# Exploring substitutions in a minibinder against a DUF4283 protein

The target is a DUF4283 domain-containing protein from Fagaceae, the beech and oak family; this sequence may be just one of its domains.

Target sequence: MEKNSLVNTGLVGKLLSDRVINKNVIKAIILKAWRTSKSVQIVDLKENIFFFKFACEGDKKRILELGPWNIEGFPLILKRWHQNLSIEDMDFSSIPIWI

The site combines a strand at the target's C-terminus with nearby strands, loops and helices. The binder has 82 residues.

Starting binder: DRVEINYRDLRRGAVDVTFRARIRGQLIDFRARARLLPNGVIEFEAEVINPDEAGISRVIFEQDNPRSGPYRARAVEIEPRN

Predicted complex (target, then binder):
Amino acid sequence: MEKNSLVNTGLVGKLLSDRVINKNVIKAIILKAWRTSKSVQIVDLKENIFFFKFACEGDKKRILELGPWNIEGFPLILKRWHQNLSIEDMDFSSIPIWI
Amino acid sequence: DRVEINYRDLRRGAVDVTFRARIRGQLIDFRARARLLPNGVIEFEAEVINPDEAGISRVIFEQDNPRSGPYRARAVEIEPRN
């Protein structure tokens, strides 16, 4: 029953920017746009790739379902984290858009 | 429905996609060209694949949130058949 997995209440996100952006600034913009009910912990994984650790499932579900997000003109692509995934194998080249 | 667009291709030019969307309660198949506008908005210029059944010939879909917010597209212009 104990799991050696990363937190199940999280999302991996990649900001599709070809410019270097101050990470603290971009994180502040993301959190302002999301307006989650609880705080979100952001962990840097790679260049422009973040792990978002949500304090509740409701915030995570809303943010994922409303995604992807436009952040200052660049897409932030969000994906569910599964413990058997490698970041290198995740495909962020496609933007899923609801129409 | 959700449509998947390769962002790198979109930045280089227009991308052709197909998708199904509901217009006024009617589920319609579209063939569309997606473009990235200068303000970061994605525009879909869509033609109905079988216009005789839809009463609609073309629809322009645009992303709702041009600055910071969710990517969603909605019909902003609908051309009737004829």

Every structure and binding effect described here comes from computation, not from laboratory measurement. Each mutant is built on the best design so far and compared with it. All substitutions are in the binder.

## I42F, F44H and S68A

Strand residues I42 and F44 touch target I97, with F44 also reaching I99, while loop residue S68 hydrogen-bonds to the backbone of target E72. With all three replaced, computed binding goes down, and the starting design stays. No reliable complex emerges; extra bulk or a polar histidine may disturb the hydrophobic contact.

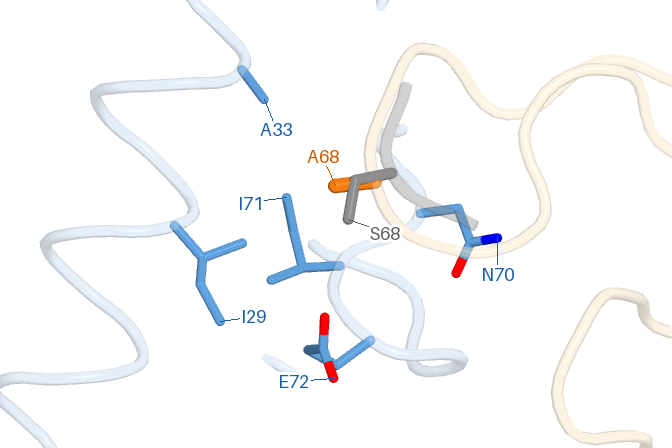
S68A near target N70, I71 and E72, with the old side chain gray, the new one orange and target residues blue. Dashes in these pictures mark polar contacts in a single prediction; the text follows the consensus of the predictions, so the two can differ.

## Q63E and R72E

Strand residue Q63 grazes target N70. Loop residue R72 hydrogen-bonds to the backbone of target E65 and L66 and rests against L66 and W98. The mutant loses computed binding and is dropped. Its placement is uncertain, but glutamate cannot donate arginine's hydrogen bonds, and target E65 may repel it.

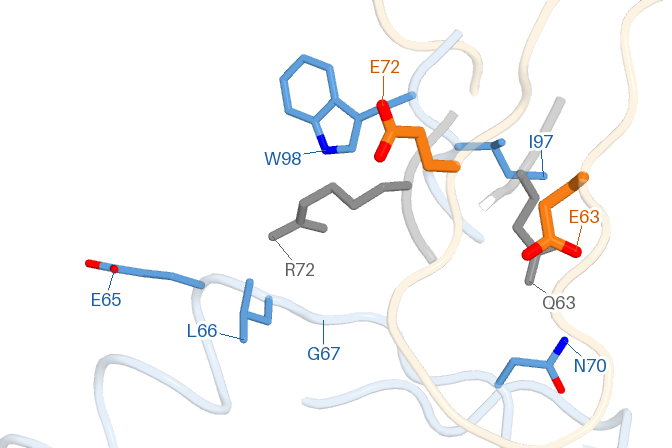
R72E and Q63E with target E65, L66, N70 and W98.

## A73L

A73, in the binder's last strand, pairs its backbone with target W98 and touches I99. Computed binding goes up, so A73L is carried forward. Leucine keeps those contacts and adds target I97, probably filling hydrophobic space that alanine leaves open. Binder E4 also gains a hydrogen bond to target S94.

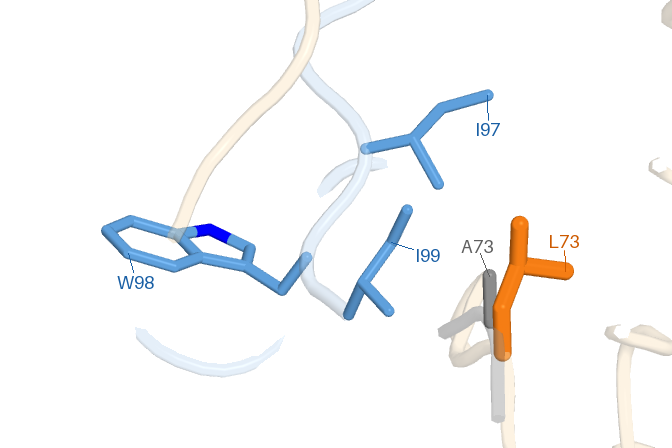
A73L beside target I97, W98 and I99.

## Y7R

Y7, in a binder helix, lies against target L16 and I95 and forms a backbone hydrogen bond with S93. Arginine lowers computed binding and is not kept. The complex becomes uncertain, plausibly because a flexible, charged side chain covers these nonpolar residues less well than a ring.

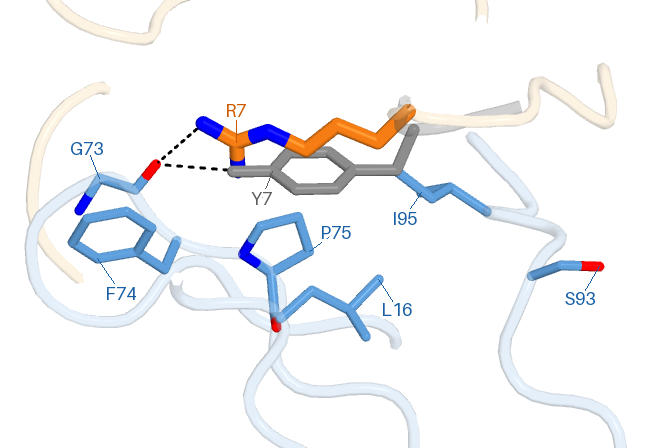
Y7R among target L16, P75, S93 and I95.

## R2L

R2, in the first strand, rests on target P96 and W98. Computed binding falls, so arginine stays. There is no dependable structure to inspect, but branched leucine may fit this surface less well than a slender chain with a polar tip.

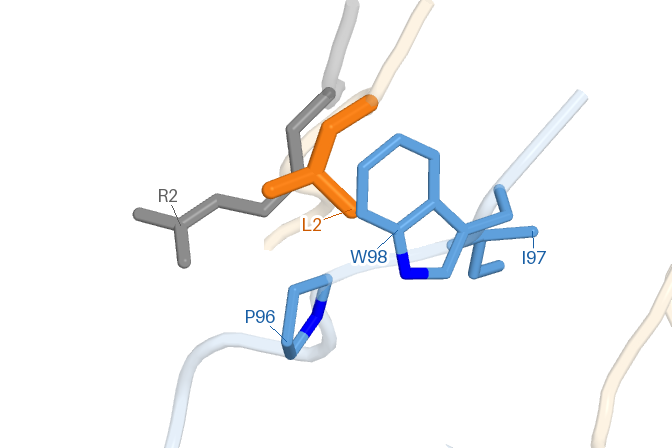
R2L beside target P96, I97 and W98.

## R2Q and L73I

R2 meets target P96 and W98, while L73 contacts I97 and I99 and pairs with the W98 backbone. Computed binding is essentially unchanged, and the mutant is set aside. Glutamine and isoleucine keep the side-chain contacts, which may explain the tolerance, although position 73 loses its backbone bond and binder R72 loses its hold on target L66 and W98.

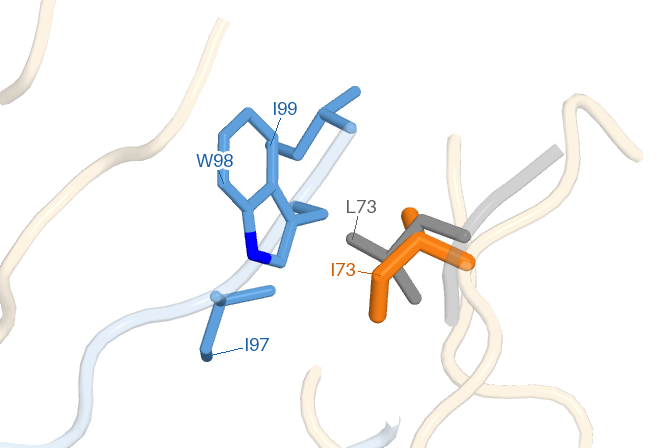
L73I beside target I97, W98 and I99.

## V3K and P70V

Strand residue V3 pairs its backbone with target I97 and touches I99; loop residue P70 sits against target W69. Computed binding drops sharply, and both substitutions are discarded. The binder cannot be placed reliably. A charge beside the isoleucines, or a loop without proline's rigidity, could be responsible.

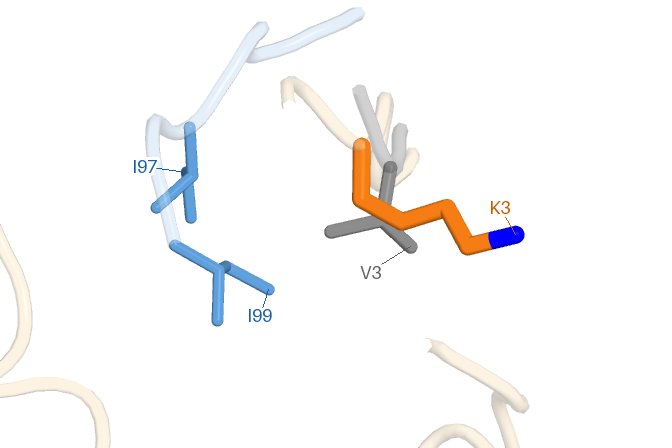
V3K beside target I97 and I99.

## R72P

R72 hydrogen-bonds to the backbone of target L66 and leans on W98. With proline here, computed binding goes down, so R72 remains. No trustworthy complex results. Like glutamate, proline cannot donate that hydrogen bond, and it may also distort the backbone.

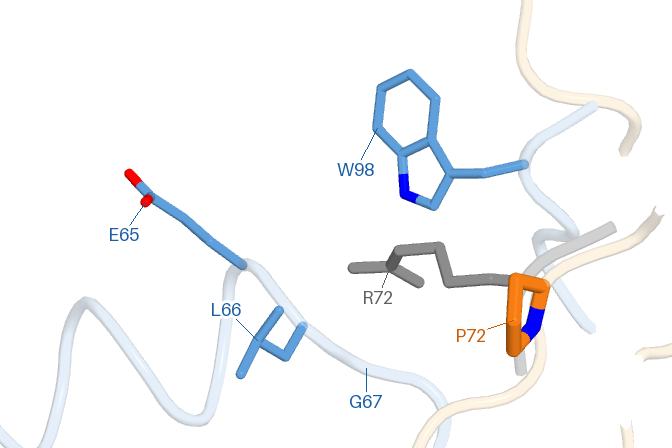
R72P with target E65, L66, G67 and W98.

## F61Q and L73R

Strand residue F61 touches target I99, and L73 covers I97 and I99 while pairing with W98. The pair reduces computed binding and is left behind. The binding mode is unresolved, but polar groups are probably poor partners for these isoleucines.

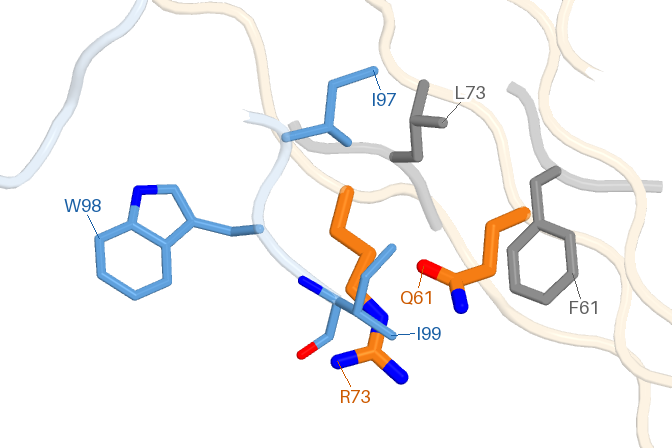
L73R and F61Q around target I97, W98 and I99.

## D1N and F44L

D1, at the binder's N-terminus, forms a backbone hydrogen bond with target I99, which F44 also touches. Up goes computed binding, and both substitutions are kept. N1 retains the bond, L44 only brushes I99, and binder P66 and R67 gain backbone bonds to target N70 and E72. Removing a negative charge near the target's C-terminus may help, though neither substitution is tested alone.

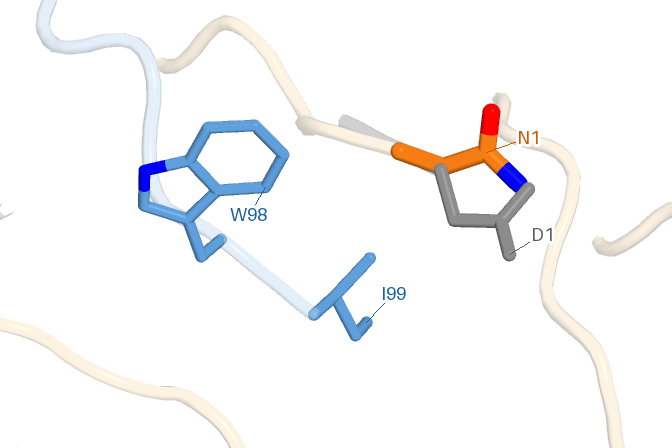
D1N beside target W98 and I99.

## N65Q

Loop residue N65 hydrogen-bonds through its backbone to target N70. Computed binding holds about level, so asparagine stays. Glutamine makes only glancing contact with N70, and binder P66 and R67 lose backbone bonds, while V3 gains contact with target I99. The contacts do not explain why these losses cost so little.

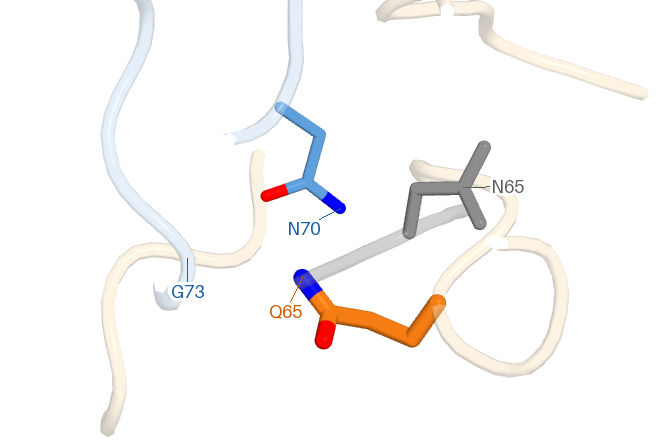
N65Q near target N70 and G73, with the old binder laid onto the new pose.

## N1D and L73A

N1 bonds to the backbone of target I99, and L73 contacts I97, W98 and I99. Restoring both starting residues sends computed binding far down, so N1 and L73 are retained. No credible complex is predicted. With F44 already shortened to leucine, alanine at 73 may leave too little hydrophobic bulk; the returning charge could also contribute.

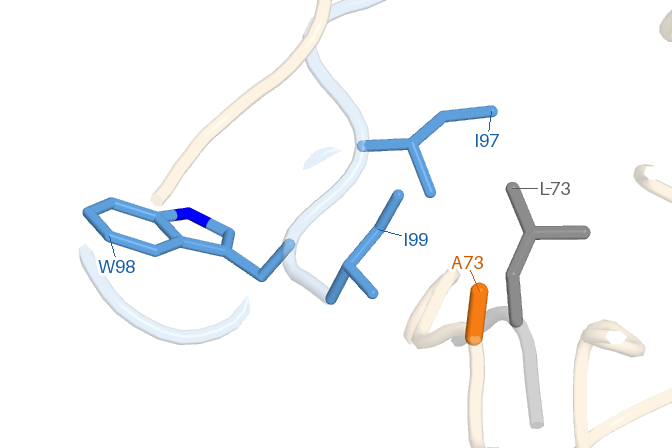
L73A beside target I97, W98 and I99.

## E4T, G40R and S68G

In the strands, E4 touches target P96 and G40 has no steady partner; S68 hydrogen-bonds to the backbone of target E72. Computed binding rises, making this mutant the best design so far. R40 bonds to the backbone of target E72 and G73 and lies against G73 and F74, while T4 and G68 make only light contact. Arginine's reach may outweigh repulsion from nearby target R19, but the three effects cannot be separated.

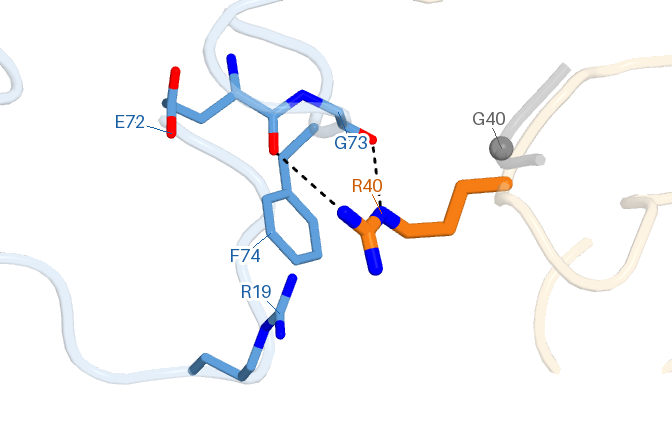
G40R among target R19, E72, G73 and F74.

## N65Q and R67E

N65 makes a backbone hydrogen bond to target N70, which its loop neighbor R67 scarcely reaches. The result is higher computed binding, and both substitutions go forward. Q65 keeps the bond, and binder G68 adds its own to N70. E67 settles against target I29, I71 and E72 and bonds to the E72 backbone, despite their like charges. Since N65Q alone was neutral in an earlier design, R67E probably contributes more.

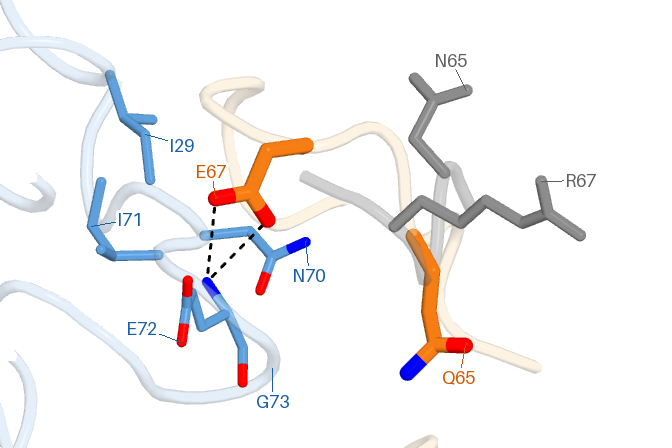
R67E and N65Q near target I29, N70, I71 and E72, with the old binder laid onto the new pose.

## V3L and F19M

V3 pairs with the backbone of target I97, and strand residue F19 touches I99. Computed binding declines, and neither substitution is kept. Both contacts survive, but binder R2 shifts from target I97 to P96, and binder R8 and A21 lose target S93 and I99, respectively. The more flexible side chains may fit less snugly.

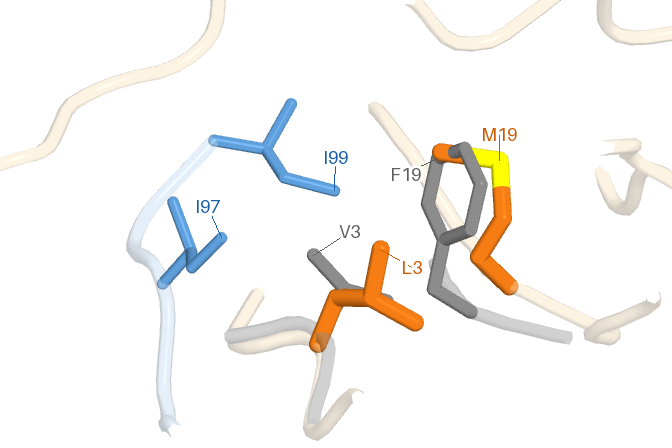
V3L and F19M beside target I97 and I99.

## P70D and Y71F

P70 rests on target W69. Loop residue Y71 pairs with the backbone of target P68 and touches P68, W69, N70, F74, P75 and I97. Computed binding plunges, so the mutant is dropped. F71 keeps all these contacts, whereas D70 hardly reaches W69 and binder R72 loses its bond to target L66. Losing proline is the likelier cause, though both mutants that replace it carry another substitution.

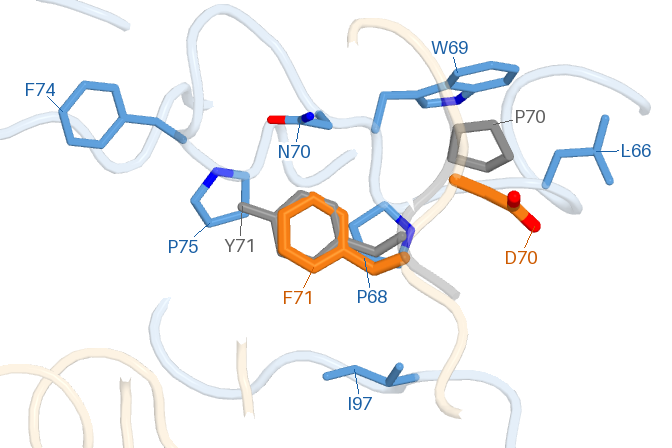
Y71F and P70D among target L66, P68, W69, F74 and I97.

## P66I and Y71I

Loop residue P66 hydrogen-bonds through its backbone to target N70, and Y71 sits among target P68, W69, N70, F74, P75 and I97. Computed binding goes up, and both substitutions are adopted. Binder I66 keeps the bond, and binder I71 keeps every partner except F74, suggesting that a ring is unnecessary here. Binder V3 and T4 gain contact with target I99 and S94, while R40 and Q65 lose bonds to target G73 and N70. These trades do not clearly explain the gain.

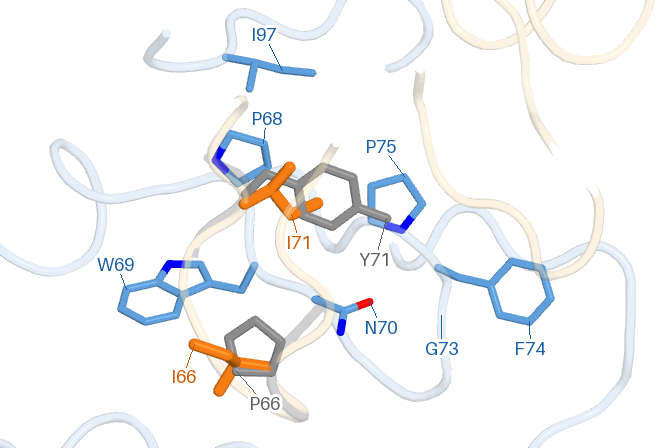
Y71I and P66I near target P68, W69, N70, P75 and I97.

## What this target wants from a binder

The best design overall carries D1N, E4T, G40R, F44L, N65Q, P66I, R67E, S68G, Y71I and A73L. Its computed binding is far above that of the start, and its interface is predicted with confidence.

Final binder: NRVTINYRDLRRGAVDVTFRARIRGQLIDFRARARLLPNRVIELEAEVINPDEAGISRVIFEQDQIEGGPIRLRAVEIEPRN

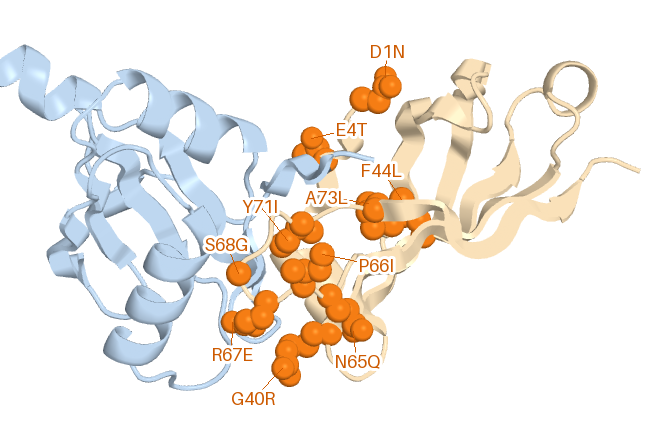
The final complex, with the target pale blue, the binder pale orange and side chains that differ from the start as orange spheres.

The predictions favor backbone pairing along the target's terminal strand, through binder positions 1, 3, 5, 7 and 73. They favor hydrophobic side chains around target I97 and I99: valine at binder position 3, phenylalanine at 19 and 61, and leucine or perhaps isoleucine at 73. Position 7 suits tyrosine, and position 2 arginine or possibly glutamine.

In the binder's long loop, they favor backbone bonds to target N70, proline at 70, a nonpolar residue at 71 and arginine at 72. Binder R40 and E67 extend the interface to the backbone of target E72, although each arrives with other substitutions.

The predictions argue against polar or charged side chains beside target I97 and I99, shrinking binder L73, and replacing binder Y7, P70 or R72.